Designing an antibody Fv against a Phenylobacterium protein

The target was a homing endonuclease associated repeat-containing protein from Phenylobacterium.

Target sequence (residues cited without a prefix): MTDRPRHRTATDDELLEDLRRLLDEHGKLTMSLIEASPITRSPNTYVRRFGSLTAAYARIGYKMSERQCAAAARFRRPQRNG

Starting Fv (heavy chain H: and light chain L:, each numbered sequentially): VH: QVQLQQPGTDLVKPGASVKLSCKASGYTFTNYYIHWVKQRPGQGLEWIGNIFPDDDDINQNEKFKNKATLTVDKSSSTAYMHLSSLTSEDSAVYYCAITRNGISYWGQGTTLTVSS VL: DIVMTQSQKFMSTSVGDRVSVTCKASQNVINRLAWYQQKPGQSPKALIYSASSRQSGVPDRFTGSGSGTDFTLTISDVQSEDLTEYFCEQYFSTPYTFGGGTKLEIK

The two are predicted to dock like this:
Amino acid sequence: MTDRPRHRTATDDELLEDLRRLLDEHGKLTMSLIEASPITRSPNTYVRRFGSLTAAYARIGYKMSERQCAAAARFRRPQRNG
Amino acid sequence: QVQLQQPGTDLVKPGASVKLSCKASGYTFTNYYIHWVKQRPGQGLEWIGNIFPDDDDINQNEKFKNKATLTVDKSSSTAYMHLSSLTSEDSAVYYCAITRNGISYWGQGTTLTVSS
Amino acid sequence: DIVMTQSQKFMSTSVGDRVSVTCKASQNVINRLAWYQQKPGQSPKALIYSASSRQSGVPDRFTGSGSGTDFTLTISDVQSEDLTEYFCEQYFSTPYTFGGGTKLEIK
């Protein structure tokens, strides 16, 4: 067991790998799963680092269901991606 | 430990409906898909569909679109499958199952007999 | 739908032998392939997930191999309790689908 680095900021790759592990466990990703997870940082961390949860999901190849997309659309407007 | 409890048998008449239950324990019910699978005697297994209890997100085999309706009751950690307009073709064992990190756990199945 | 084919419905073997059950997917399922054992009157028992990963409590005489479209369950040192039915399942895309099963019988 290693403690290092204990207090460093997680890298993008570490954040994404944690998200992949969560996806493998549940077969689905939601804000609630990420928030409750002991292995991931908070949803806000992913939004800050990747621009949105959807952007973080894209990095690991996860596509939301139609139901998830409909729920997300009620709270967000499409963003331009460059 | 993960357990999925299903009633052992149900006997119904053609044309009726039935609601099969699957009571879950030993894990966080809302956080995993529950799958339903049909097995007729001497035949293979057919995946009916699944439901994610937290948000009622459903994936369903088109073959069962007009036959089976999947629901959950989060307060009792119980999944339900409603089968309508029963015929002899619906006589089968019906299983519920979950998968956690690739590992699957199955109920013991409910044997449904549709007989006049 | 992805069709899962187990070309041999019956296979004869003897206790102590090595036997291989095959499963072919009609499309690439990568490694999203599971193997199940089912004894008469019982629910399926999961043996292998992710094509080659053994589920907890499954004896190491059960080995899964393959990827893509061609998969094999190998049982080394067959025991009398292994003389039952095996089937594969793809869980790559919905609807998930099962092979038709292979029954192992005493020679």

All structures and binding outcomes here were predicted, not measured.

The first design made the edits H:D55→W and H:D56→Q in the starting Fv, which served as the parent. In CDR-H2, H:D55 had formed a salt bridge with target K28 and a backbone hydrogen bond to R67, while H:D56 only grazed R67. The predicted affinity trailed the parent's by a wide margin. No reliable complex emerged, plausibly because a bulky, neutral ring had replaced a charge partner of K28.

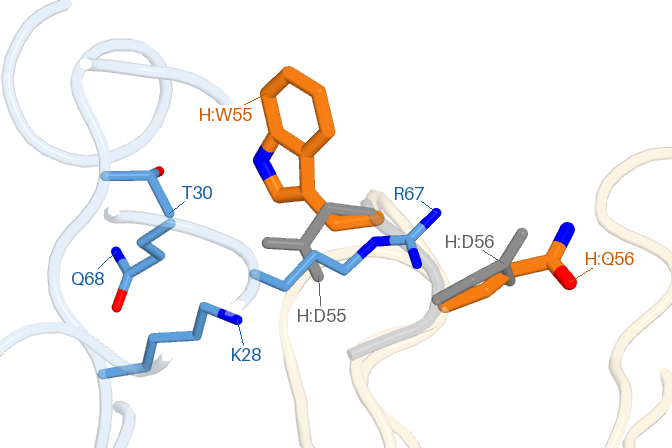
H:D55→W and H:D56→Q overlaid on the parent's pose near K28 and R67, with old side chains gray, new ones orange and target residues blue. These views use one predicted model apiece and draw its polar contacts as dashes; a bond that most other predictions lack is treated as absent in the text.

The edit H:D55→Q changed the same partner of K28 by itself. In prediction, this variant looked like a far worse binder than the parent, and its placement was uncertain. Glutamine can form hydrogen bonds but has no charge, which suggested that polarity alone was insufficient here.

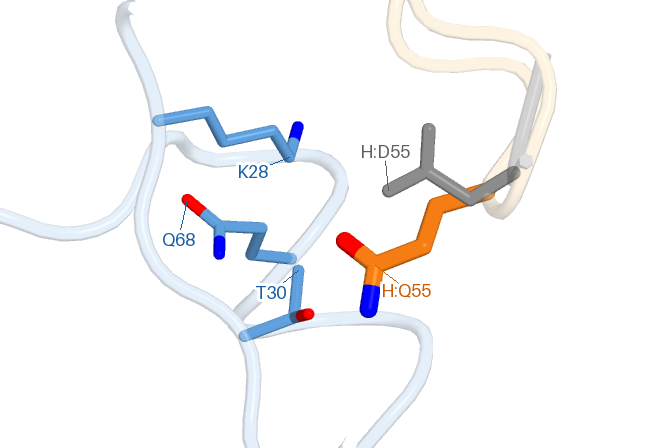
H:D55→Q with target K28, T30 and Q68.

In CDR-L1, L:R32→L replaced an arginine that lightly touched D24. Against the target, the variant was predicted to perform worse than the parent. The leucine found no consistent contact, and H:D57 stopped resting against R67. A shorter side chain may simply have failed to reach the target.

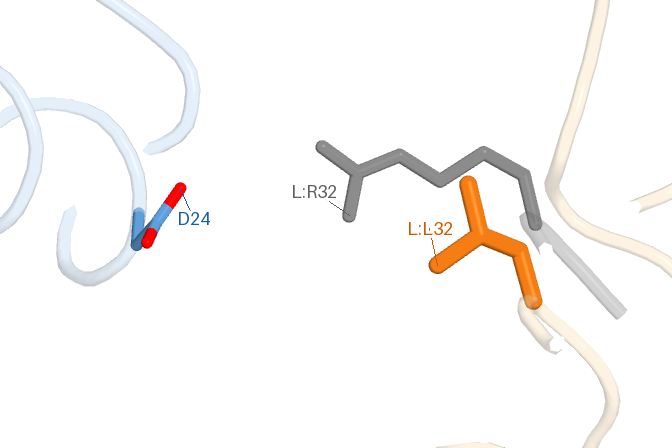
L:R32→L with target D24.

The next design combined H:Y32→N and H:D57→G. H:Y32, in CDR-H1, had hydrogen-bonded to E25 and lain against E25 and H26; H:D57 had formed a salt bridge with K28, hydrogen-bonded to S65 and leaned on R67. Computed binding strength seemed far lower than for the parent, and no dependable pose was found. Removing an acid beside K28 was a plausible cause, though the edits were not separated.

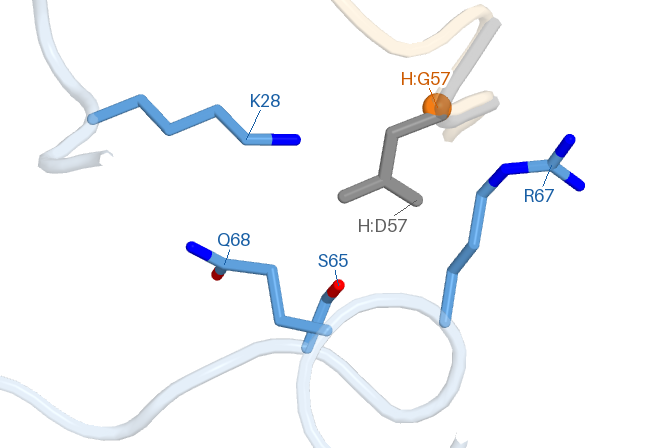
H:D57→G overlaid on the parent's pose near target K28, S65 and R67.

H:D55→Y with H:D56→Q again replaced the aspartates facing K28 and R67. The modelled affinity fell far short of the parent's. The Fv could not be placed with confidence, suggesting that tyrosine's ring and hydroxyl were no substitute for a carboxylate.

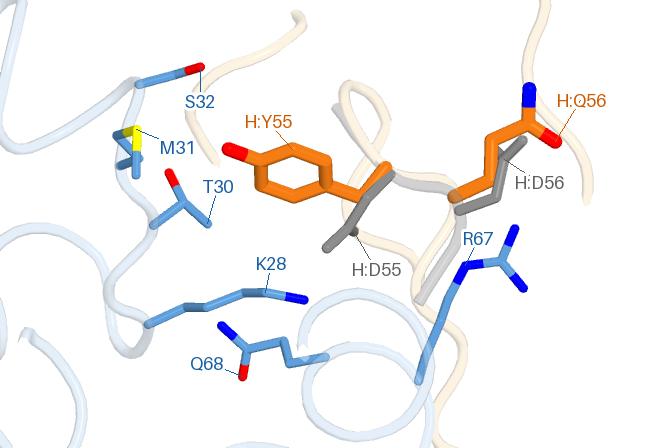
H:D55→Y and H:D56→Q overlaid on the parent's pose near target K28, T30 and R67.

H:Y32→V and H:Y33→H exchanged neighboring tyrosines, the first covering E25 and H26, the second G27 and K28. This variant looked like a much poorer predicted binder than the parent. It had no well-defined pose, perhaps because the smaller side chains covered this stretch of the target less well.

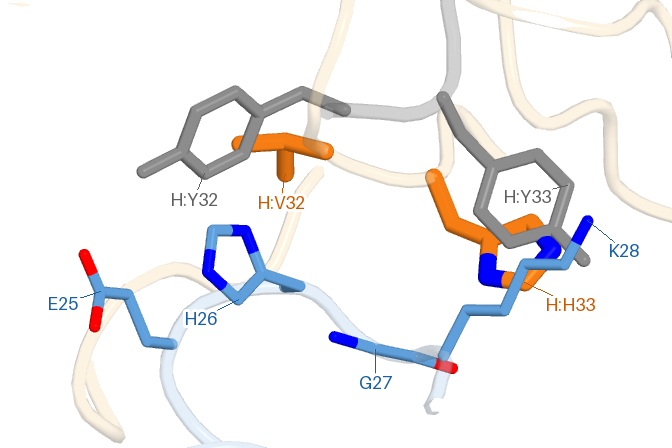
H:Y32→V and H:Y33→H with target E25 through K28.

Another design paired H:Y32→N, at the tyrosine bonded to E25, with H:R100→K, at a CDR-H3 arginine that just brushed E25. It was predicted to perform better against the target than the parent. H:N32 hydrogen-bonded to the backbone of E25, and H:K100 grazed D24 and E25. H:D56 gained a backbone hydrogen bond to R67, H:G102 bonded backbone to backbone with D24, and L:R32 met L23, although H:N31 left L33. The smaller residues may have let the loops settle closer. Both edits were carried forward.

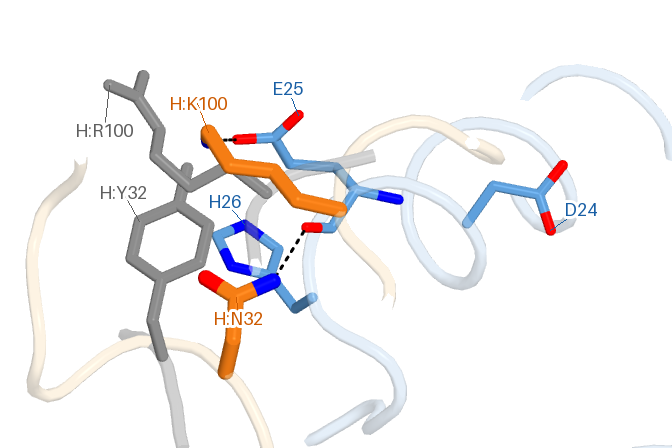
H:Y32→N and H:R100→K with target D24, E25 and H26.

H:F52→M replaced a CDR-H2 ring lying against K28, and the accompanying L:Y49→T replaced a framework residue in marginal contact with D24. Predicted binding strength seemed far below that of the new parent. No trustworthy complex resulted. Flexible methionine may have supported the lysine's hydrocarbon stem less well than a flat ring, though the framework edit could also have mattered.

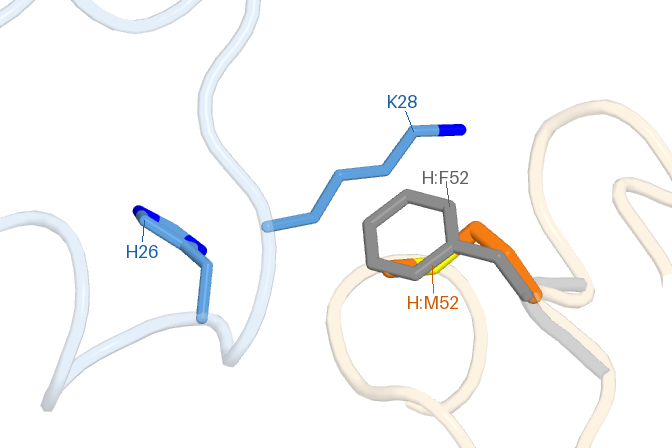
H:F52→M overlaid on the parent's pose near target H26 and K28.

H:D57→G and H:T99→S altered the aspartate serving K28, S65 and R67 and a CDR-H3 threonine at the fringe of D24 and E25. The expected affinity lagged far behind the parent's, and the pose was unresolved. Both designs containing H:G57 had now fared alike, which pointed to the lost aspartate without isolating it.

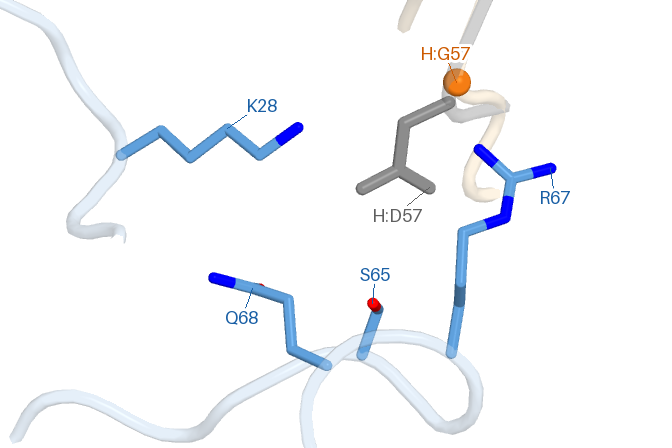
H:D57→G with target K28, S65 and R67.

H:F52→L and L:Y49→L put leucines in place of the ring against K28 and the ring near D24. As modelled, the variant looked like a far weaker binder than the parent. No convincing pose appeared, so hydrophobicity alone apparently could not replace at least one of these aromatic residues.

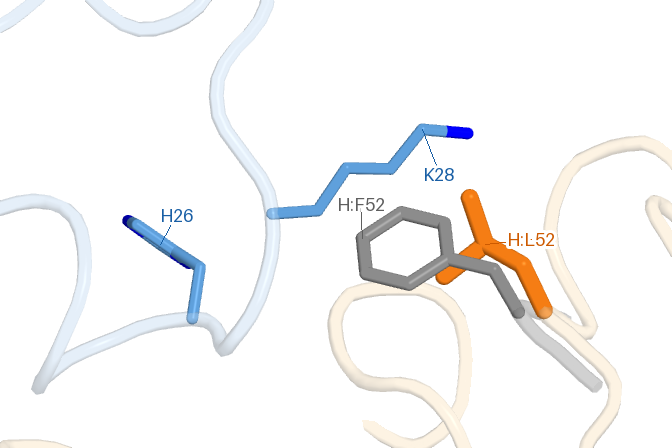
H:F52→L overlaid on the parent's pose near target H26 and K28.

In CDR-H1, H:N31→L changed a residue that rested against target H26 and made a backbone hydrogen bond to it. The variant was predicted to outperform the parent. Leucine kept both interactions, so the contacts did not explain the gain, although a nonpolar side chain may have suited the histidine ring better. The edit was carried forward.

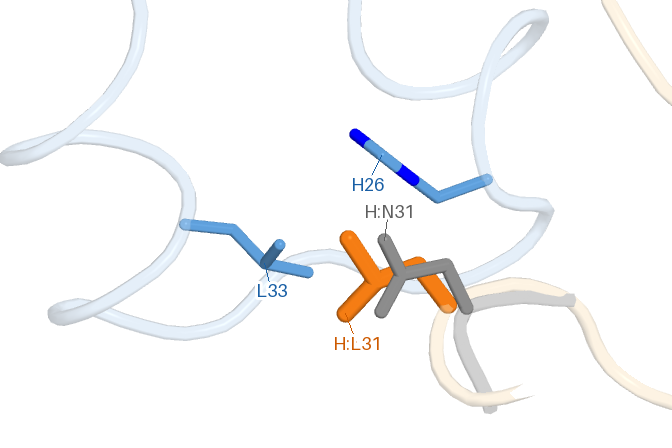
H:N31→L with target H26 and L33.

H:Y33→E and H:G102→S changed the tyrosine over G27 and K28 and the glycine bonded to the backbone of D24. Modelled binding strength seemed much lower than for the parent, with no credible pose. An extra acid near K28 may not have made up for the ring, or serine may have distorted CDR-H3.

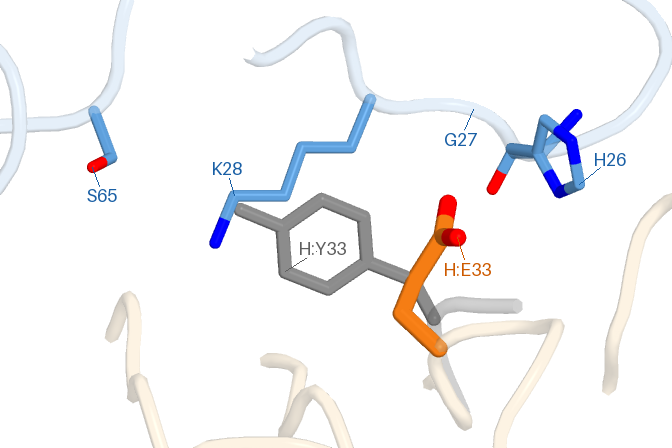
H:Y33→E overlaid on the parent's pose near target G27 and K28.

H:L31→I, at the leucine against target H26, came with L:I30→G, at a CDR-L1 residue that skimmed A58 and G61. The computed affinity trailed far behind the parent's. H:I31 kept the H26 interactions and also reached L33, while L:G30 made no lasting contact. These small changes did not account for the drop; isoleucine's branching or glycine's flexibility might have unsettled a loop.

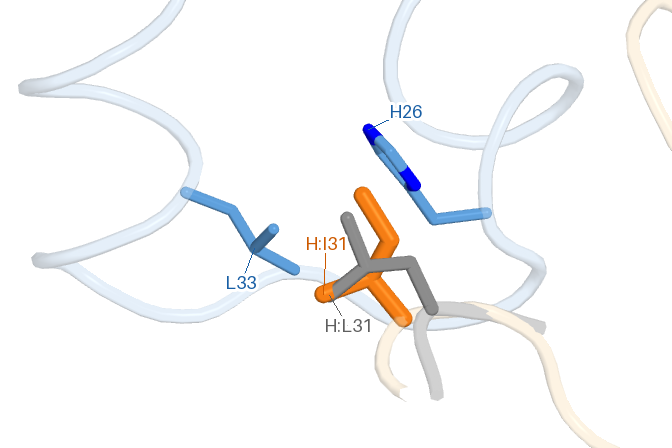
H:L31→I with target H26 and L33.

H:L31→M and H:D57→E lengthened the side chain against target H26 and the acid engaging K28, S65 and R67. The variant looked like a worse predicted binder than the parent. Both new residues retained those contacts, but H:D56 lost its bond to R67, and L:I30 rather than L:F92 now lay against G61. The extra length may have shifted the Fv.

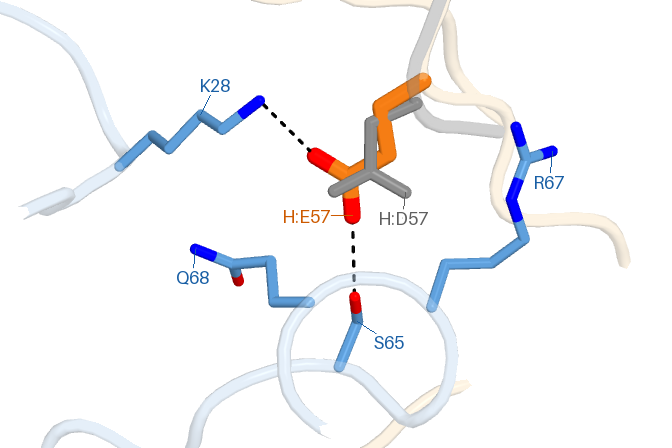
H:D57→E with target K28, S65 and R67.

H:F52→W and L:F92→Y enlarged the ring against K28 and a CDR-L3 ring against G61 and K63. The variant performed far worse than the parent in prediction. H:W52 spread over target H26, K28, T30 and L33, but L:Y92 held no stable contact. The parent's salt bridge from H:K100 to E25 and backbone bond from H:G102 to D24 also disappeared. Either larger ring might have pushed CDR-H3 out of position.

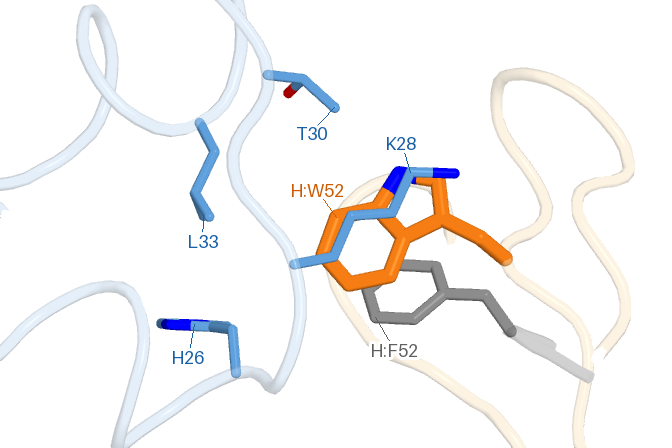
H:F52→W with target H26, K28, T30 and L33.

H:N59→D and H:T99→G changed residues with only glancing contacts, the first to S65 and E66, the second to D24 and E25. Expected binding strength seemed far lower than for the parent, and the model settled on no clear complex. Repulsion from E66 or a loosened CDR-H3 could have been responsible.

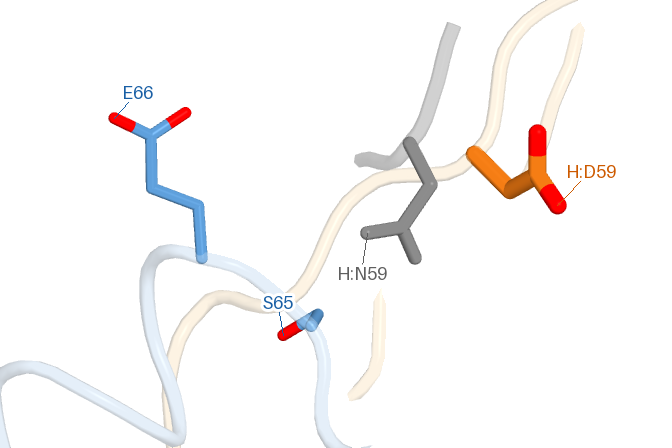
H:N59→D with target S65 and E66.

H:D55→N exchanged an acid paired with K28 for an amide of nearly identical shape. The predicted affinity fell far below the parent's, with no reliable pose. Because size hardly changed, this was the clearest sign that the position needed its negative charge.

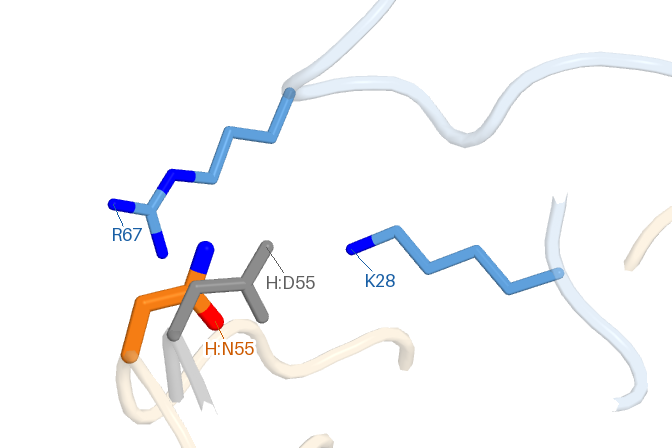
H:D55→N overlaid on the parent's pose near target K28 and R67.

H:N101→G was combined with L:R32→F. H:N101 had bonded backbone to backbone with D24 and hydrogen-bonded to E25, while L:R32 lay against target L23 and G61. The variant looked like a better predicted binder than the parent. H:G101 held D24 and E25 through backbone hydrogen bonds, L:F32 contacted R20 as well as L23 and G61, and L:N31 and L:S50 gained hydrogen bonds to R20. Replacing a positive charge with a ring may have let R20 approach, although neither edit was tested alone. Both were kept.

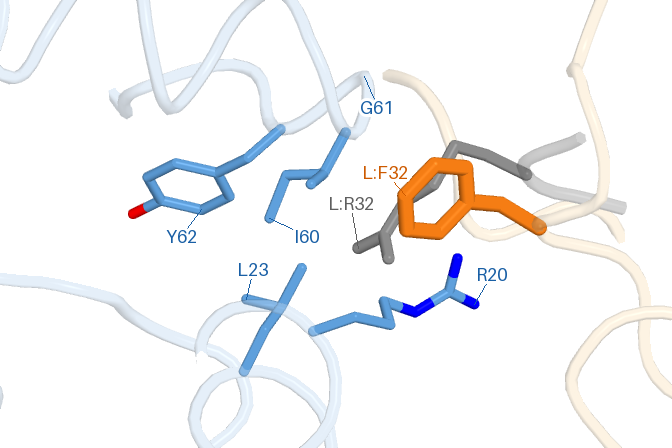
L:R32→F with target R20, L23 and G61.

This design was the best overall and was predicted to bind far better than the starting Fv. It carried H:N31→L, H:Y32→N, H:R100→K, H:N101→G and L:R32→F.

Final Fv: VH: QVQLQQPGTDLVKPGASVKLSCKASGYTFTLNYIHWVKQRPGQGLEWIGNIFPDDDDINQNEKFKNKATLTVDKSSSTAYMHLSSLTSEDSAVYYCAITKGGISYWGQGTTLTVSS VL: DIVMTQSQKFMSTSVGDRVSVTCKASQNVINFLAWYQQKPGQSPKALIYSASSRQSGVPDRFTGSGSGTDFTLTISDVQSEDLTEYFCEQYFSTPYTFGGGTKLEIK

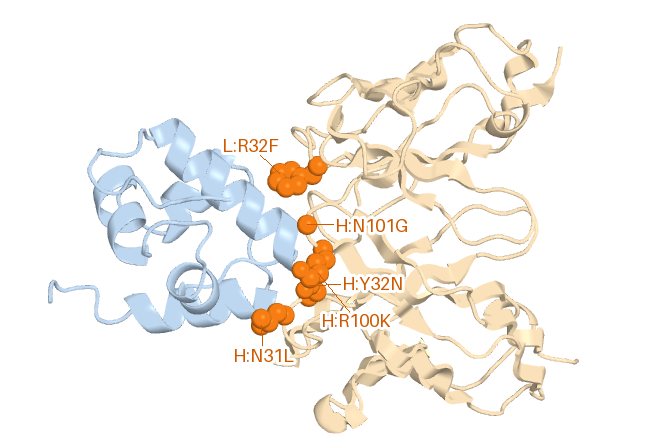
The final complex, with the target pale blue, the binder pale orange and side chains that differ from the start as orange spheres.

The predictions favored a binder that surrounded target K28 with short acids at H:55 and H:57 and the aromatic rings of H:Y33 and H:F52. The evidence was firmest at H:55, where edits were tested singly. Along the helix end from D24 to H26, they favored leucine at H:31, asparagine at H:32 together with lysine at H:100, and glycines at H:101 and H:102 making backbone hydrogen bonds. In the light chain, the preferred design set phenylalanines at L:32 and L:92 against the surface formed by R20, L23, G61 and K63, with polar L:N31 and L:S50 bonding to R20.

The predictions argued against neutralizing H:D55 and, in the starting Fv, against leucine at L:32. Less directly, through paired edits, they also discouraged removing or lengthening the acid at H:57 and replacing the rings beside K28, even with a larger ring that touched more of the target.